Student: The target is the bacterial nitrogen fixation protein NifT: MPNLIISRESSGALQAYIAKKDLELPINSLQFDHADQWGGEIELGDGSKFYIEPVSPAPSLPKTFRARRA

The starting nanobody is: EVQLVESGGGLVQPGGSLRLSCAASGFTFSEFAMSWVRQAPGKGLEWIGTIQHDESTYYNPSLKSLVTISRDNSKNTLYLQMNSLRAEDTATYYCAARPRVPDDDPSQLKRYWGQGTTVTVSS

Here is the predicted structure of the unmutated complex.
């Protein structure tokens, strides 16, 4: 299960850093991006997909999440 | 002190090609992942691709057929070759460098950005 460090740029856009690969990619979509529910399926800029167990409330970023490939 | 300086931007006709450079200093270039990102006027940032220290390369699928990223570690320079340029490729192009983040520690997450170089695709 890879760890993703997720951060938010000043523009509001999300980025994911995959520590095992030393690879940072934009997040193209995040299934749940609400104050009361955050996470779920993630699509990265290269088209790859991951899943983070949704949490409530939305976390402070940057933060490390355990993810699985989807 | 990390410095990234993009160059090679300018005016190009539709269908044309352009090669951008990013000169890097202040870090061990051969050990860093490097990325190209662009921002069209009035739009958000669009990731183009990333080249790792071992030259493994990842691209935005919508741009993959039009761009090639390379690096020359002997010159501390990152390159972006763009072909078949269209009006929608008009943007400011930025290079970015990111050190390896040890031990999954988000407090160590840093990125370094250049100032950008502007490409205008117009007849």
């Amino acid at each position: 299960m890879p760890n993703l460090i997720i951060s938010r740029e000043s523009s509001g856009a999300l980025q994911a850093y995959i520590a095992k690969k030393d690879l940072e990619l934009p997040i193209n979509s995040l299934q749940f991006d609400h104050a009361d529910q955050w996470g779920g399926e993630i699509e990265l800029g290269d088209g790859s997909k991951f899943y983070i167990e949704p949490v409530s409330p939305a976390p402070s970023l940057p933060k490390t999440f355990r993810a699985r490939r989807a | 002190e990390v410095q990234l300086v993009e160059s090679g931007g300018g005016l190009v006709q539709p269908g044309g090609s352009l090669r951008l450079s990013c000169a890097a200093s202040g870090f061990t270039f051969s050990e860093f992942a490097m990325s190209w990102v662009r921002q069209a006027p009035g739009k958000g940032l669009e990731w183009i691709g990333t080249i790792q220290h071992d030259e493994s390369t990842y691209y935005n699928p919508s741009l993959k057929s039009l761009v090639t990223i390379s690096r020359d570690n002997s010159k501390n320079t990152l390159y972006l070759q763009m072909n078949s340029l269209r009006a929608e490729d008009t943007a400011t192009y930025y290079c970015a460098a990111r050190p390896r983040v040890p031990d999954d520690d988000p407090s160590q997450l840093k990125r370094y950005w250049g100032q950008g170089t502007t490409v205008t695709v117009s007849s």

Tutor: Every structure and outcome here comes from a structural model, so each is a plausible prediction that no measurement has confirmed.

Student: Numbering each chain sequentially, what happens when the binder has isoleucine in place of Arg100 and leucine in place of Asp105?

Tutor: That variant comes out behind in the prediction, so the start remains the running best. Both positions lie in the binder's CDR3 loop, where Arg100 rests against target Asp22 and Asp105 only grazes target Ile5. The variant cannot be placed reliably on the target, and neither substitution can be blamed alone.

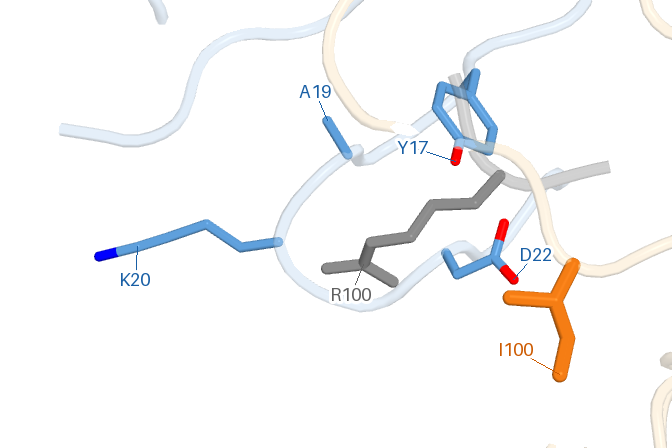
Isoleucine (orange) in place of Arg100 (gray), with target Tyr17, Ala19, Lys20 and Asp22 in blue. Only one of the repeated predictions is pictured each time, with dashes for its possible hydrogen bonds; a bond that most other predictions lack is treated as absent in the text.

Student: What about isoleucine in place of Val101, together with valine in place of Pro106?

Tutor: The prediction is essentially level, and neither is kept. In CDR3, Ile101 lies against target Tyr17 and makes a backbone hydrogen bond to it, just as valine does. Position 106 keeps target Pro62 but trades Lys63 for Ile5, while binder Leu109 loses target Tyr17. The packing seems rearranged without being improved.

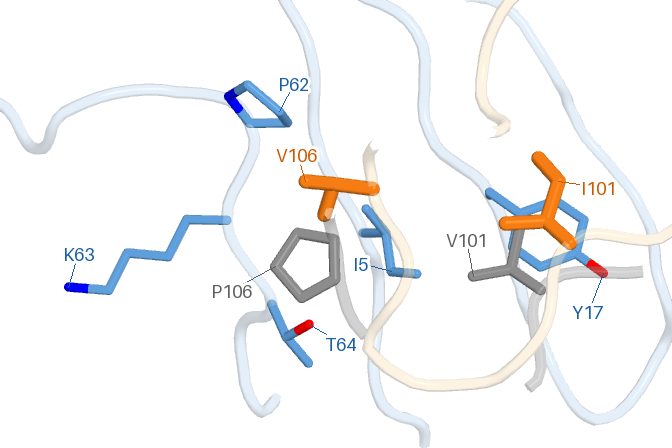
Isoleucine in place of Val101 and valine in place of Pro106, with target Ile5, Tyr17, Pro62 and Lys63.

Student: And lysine in place of Arg111?

Tutor: It is a predicted gain and becomes the running best. This CDR3 arginine forms salt bridges with target Glu9 and Glu24 and touches Gln15. Lysine keeps the positive charge, along with the bridge and packing at Glu24 alone. Losing contacts does not explain a gain, though the slimmer charged tip may fit more easily.

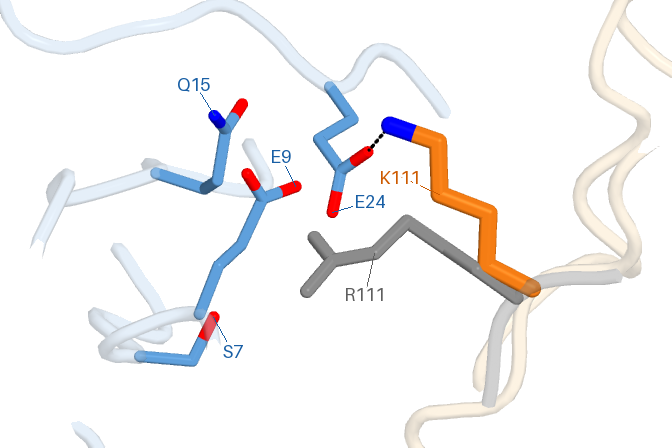
Lysine in place of Arg111, with target Ser7, Glu9, Gln15 and Glu24.

Student: How does threonine in place of Arg98 fare?

Tutor: It falls behind the running best in the prediction. Arg98, in CDR3, lies against target Tyr17 and Glu24 and pairs with the latter's charge. Threonine still touches Tyr17 but offers Glu24 only a hydrogen bond, probably a poor exchange for a salt bridge. Binder Leu109 also loses target Ile5.

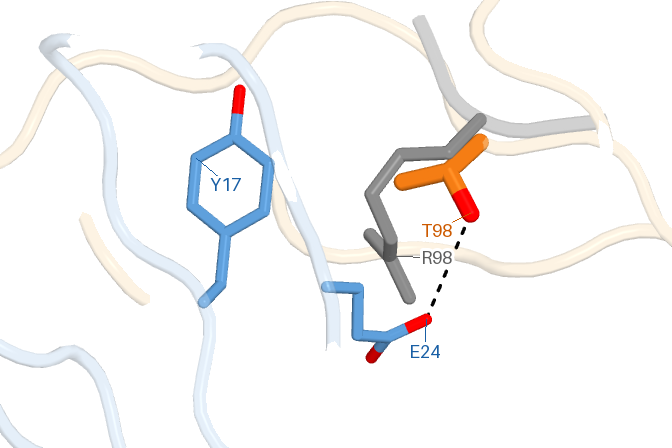
Threonine in place of Arg98, with target Tyr17 and Glu24.

Student: What does histidine in place of Lys111 do?

Tutor: It brings a predicted loss, so lysine stays. Histidine still meets target Glu24, but a hydrogen bond replaces the salt bridge. It is mostly uncharged near neutral pH, which likely suits this acidic spot less well. Binder Arg98 gains a salt bridge and a hydrogen bond to target Asp22, apparently without making up the difference.

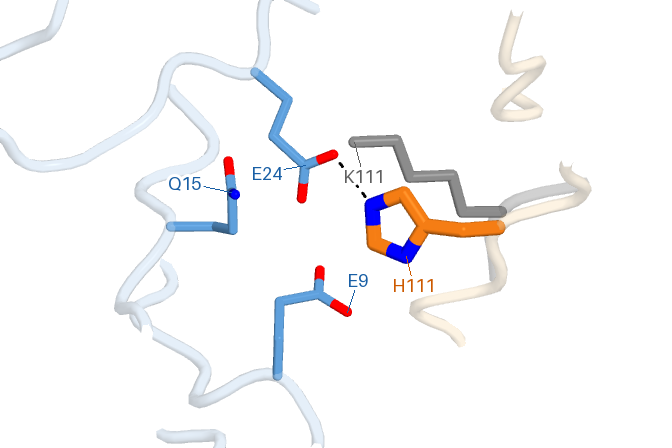
Histidine in place of Lys111, with target Glu9, Gln15 and Glu24.

Student: And histidine in place of Arg100?

Tutor: The prediction shows no real change, and the running best stands. Histidine keeps arginine's contact with target Asp22 and adds hydrogen bonds to it and to Tyr17. Elsewhere, binder Gln52 picks up target Leu23, while binder Leu109 and Lys111 lose their packing against Ile5 and Glu24, respectively. These shifts may simply cancel.

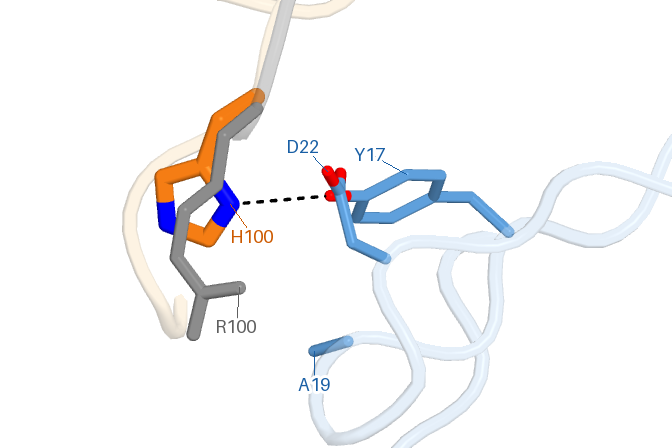
Histidine in place of Arg100, with target Tyr17, Ala19 and Asp22.

Student: What comes of aspartate in place of Gln52?

Tutor: A large predicted loss. Gln52, in CDR2, hydrogen bonds to the backbone of target Lys21 and Asp22. Aspartate is shorter, cannot donate such bonds, and would bring negative charge near Asp22. Those are only possible reasons, since the variant has no dependable modelled position on the target.

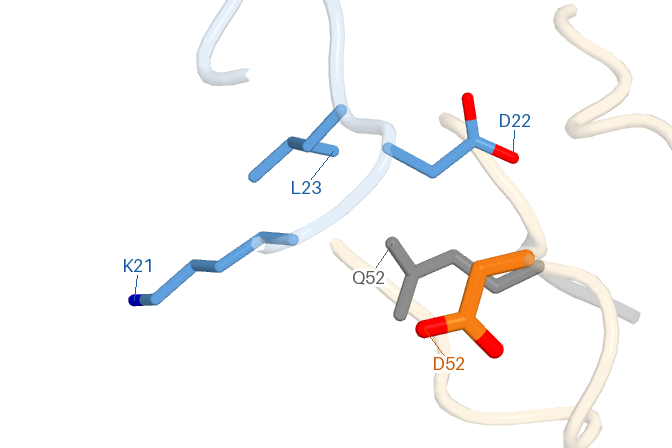
Aspartate in place of Gln52, with target Lys21, Asp22 and Leu23.

Student: How about proline in place of Arg100?

Tutor: This one comes out ahead in the prediction and is carried forward. Arginine leans on target Asp22, whereas proline only brushes Asp22 and Tyr17, so the contacts do not account for the result. Proline restricts the backbone and might help hold CDR3 in a suitable shape.

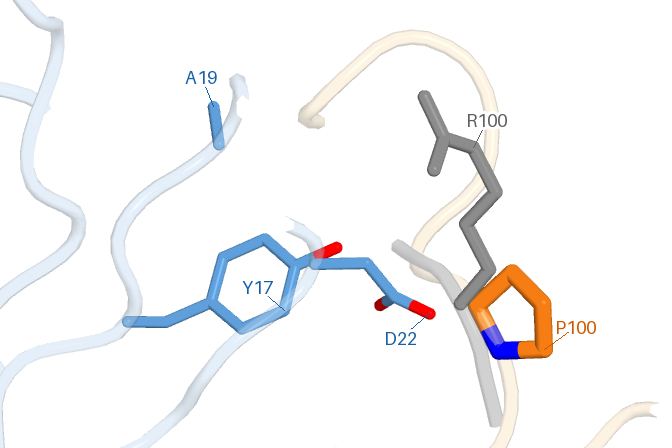
Proline in place of Arg100, with target Tyr17, Ala19 and Asp22.

Student: What happens with glutamine in place of Arg98?

Tutor: The prediction puts it far behind, and Arg98 stays. No trustworthy complex emerges, so the new contacts are unknown. Glutamine, like threonine, cannot reproduce arginine's salt bridge to target Glu24, and the two results together suggest that charge and reach matter here.

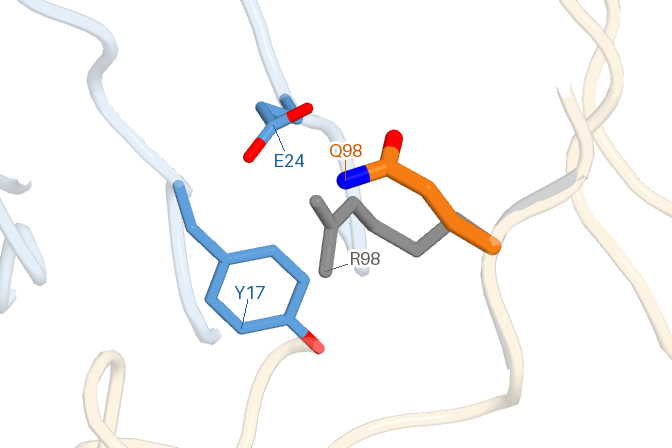
Glutamine in place of Arg98, laid onto the earlier design's pose, with target Tyr17 and Glu24.

Student: And valine in place of Pro106, on its own?

Tutor: That gives a predicted loss. In the running best, Pro106 sits against target Ile5, Pro62 and Lys63. Valine keeps Ile5 and Pro62 but gives up Lys63. In the earlier paired variant, Ile5 was a new contact that may have offset this, whereas here valine adds none.

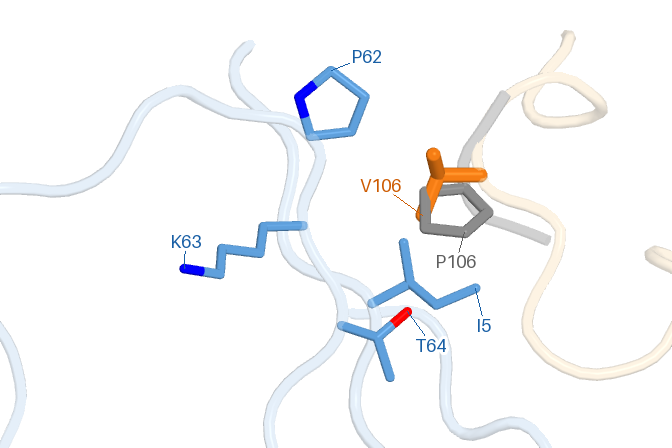
Valine in place of Pro106, with target Ile5, Pro62, Lys63 and Thr64.

Student: What about tyrosine in place of Gln52?

Tutor: It comes out far behind in the prediction. The bulky, rigid ring may not fit where glutamine reaches the backbone of target Lys21 and Asp22, but the variant's placement is too uncertain to show that.

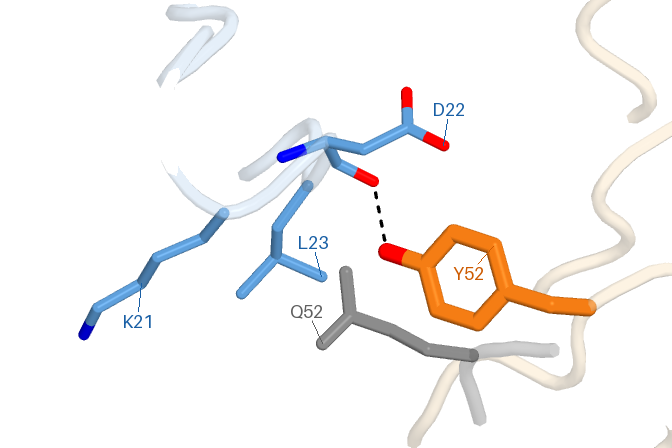
Tyrosine in place of Gln52, with target Lys21, Asp22 and Leu23.

Student: And leucine in place of Gln52?

Tutor: Leucine yields a predicted gain and joins the running best. It gives up glutamine's hydrogen bonds to the target backbone and settles against target Leu23, while binder Asp104 gains a backbone hydrogen bond to target Thr64. Set beside aspartate and tyrosine, this suggests that a moderately sized nonpolar side chain suits the spot, covering Leu23 without stripping water from a polar group.

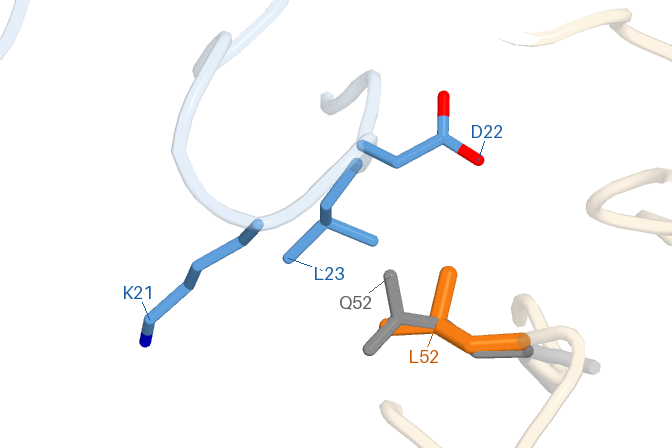
Leucine in place of Gln52, with target Lys21, Asp22 and Leu23.

Student: How does asparagine in place of Leu109 compare?

Tutor: It trails the running best in the prediction. Leu109, in CDR3, covers target Ile5 and Tyr17, while asparagine merely skims Ile5, Ser7 and Glu24. The two are similar in size, so lost hydrophobic packing is the likely cause. The loop's other contacts shift too: binder Asp104 loses target Ala19, and its backbone bond to target Thr64 passes to binder Asp103.

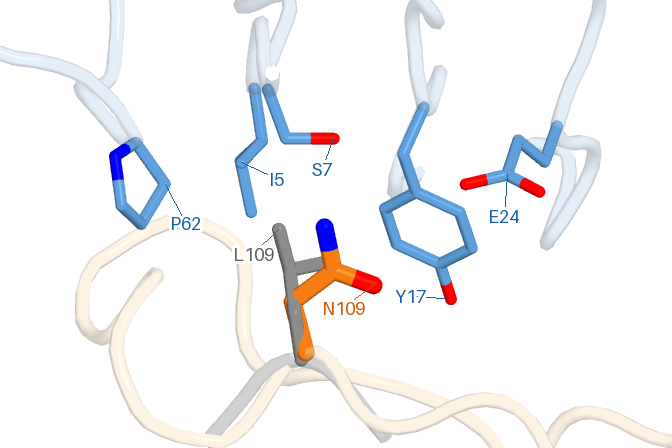
Asparagine in place of Leu109, with target Ile5, Ser7, Tyr17 and Glu24.

Student: What does alanine in place of Lys111 do?

Tutor: The predicted loss is large. In the running best, Lys111 forms salt bridges with both target Glu9 and Glu24. Alanine, short and uncharged, makes no lasting contact with the target. As with histidine, the inference is that this patch favors a positive charge.

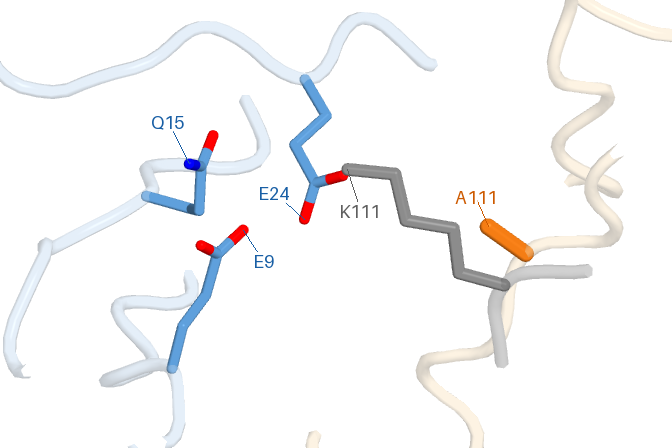
Alanine in place of Lys111, with target Glu9, Gln15 and Glu24.

Student: And valine in place of Tyr58?

Tutor: The two are about even in the prediction, so tyrosine stays. At this CDR2 position, valine preserves the contact with target Leu23 and adds Asp46. Meanwhile, binder Asp103 gains target Asn3 and Ala19 as binder Asp104 loses Ala19 and Thr64. The aromatic ring appears dispensable when another nonpolar group meets Leu23.

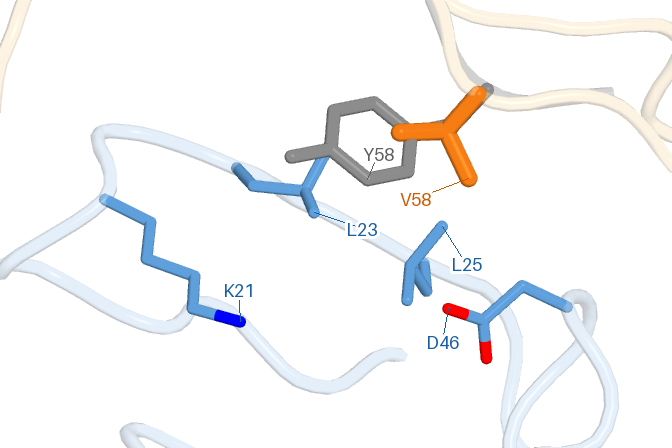
Valine in place of Tyr58, with target Lys21, Leu23, Leu25 and Asp46.

Student: What about arginine in place of Pro100, with glycine in place of Asp104?

Tutor: The pair comes out ahead in the prediction and becomes the running best. Arginine rests on target Asp22, as proline by now does too. Asp104, also in CDR3, hydrogen bonds to target Asn3 and Thr64 and touches Ala19, whereas glycine scarcely reaches Thr64. The contacts leave the gain unexplained. Glycine might let the loop relax or ease crowding among its negative charges, but no variant isolates it, so the credit belongs to the pair.

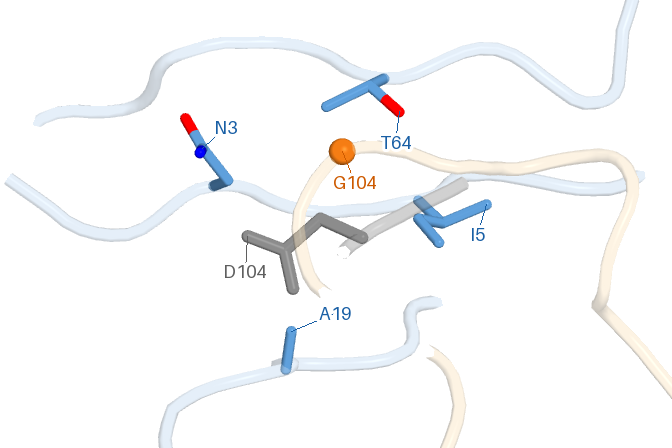
Glycine in place of Asp104, with target Asn3, Ile5, Ala19 and Thr64.

Student: And glycine in place of Asp103, with glutamate in place of Gln108?

Tutor: Together they give a predicted loss, and neither is kept. Binder Asp103 only grazes target Asn3, and glycine there makes no persistent contact, nor does either residue at 108. The interface offers little explanation. A change in the flexibility or charge pattern of CDR3 is possible, but the two substitutions cannot be separated.

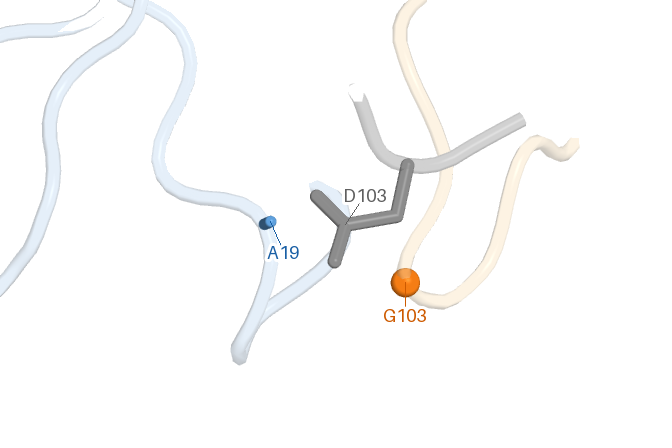
Glycine in place of Asp103, with the old binder laid onto the new pose beside target Ala19.

Student: Which design is best overall?

Tutor: The one with leucine in place of Gln52, glycine in place of Asp104 and lysine in place of Arg111, with position 100 back at its starting arginine. It comes out far ahead of the start in the prediction, and its interface is modelled with confidence.

Its sequence is: EVQLVESGGGLVQPGGSLRLSCAASGFTFSEFAMSWVRQAPGKGLEWIGTILHDESTYYNPSLKSLVTISRDNSKNTLYLQMNSLRAEDTATYYCAARPRVPDGDPSQLKKYWGQGTTVTVSS

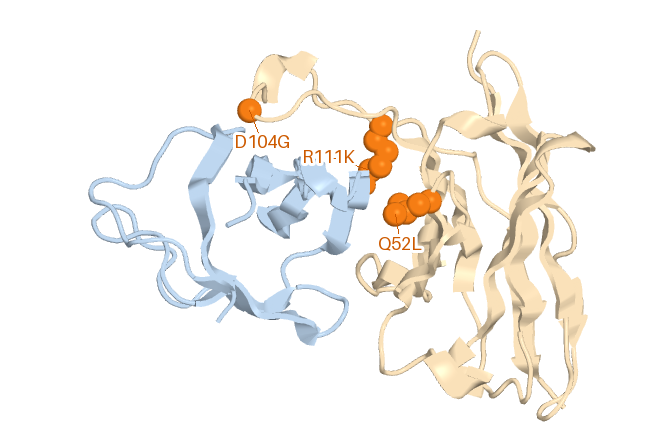
The whole final complex, with the target pale blue, the binder pale orange and the side chains that differ from the start as orange spheres.

Student: So what does this target want from a binder?

Tutor: The predictions favor long, positive side chains facing target Glu24: arginine at binder position 98 and lysine at 111, which can also reach target Glu9. They favor nonpolar packing nearby, with binder Val101 and Leu109 on target Ile5 and Tyr17, and binder Pro106 against target Pro62 and Lys63. Target Leu23 is best met by leucine at 52, alongside binder Thr50 and either tyrosine or valine at 58.

In the binder's framework, Trp47 covers target Leu25, Pro26, Gly45 and Asp46, and binder Pro61 also meets Asp46, though no variant tests either. Binder position 100 accepts arginine, histidine or proline, and glycine at 104 is favored in company with Arg100. The predictions argue against removing the positive charge at 98 or 111, putting an acid or a bulky ring at 52, making 109 polar, or exchanging Pro106 for valine alone.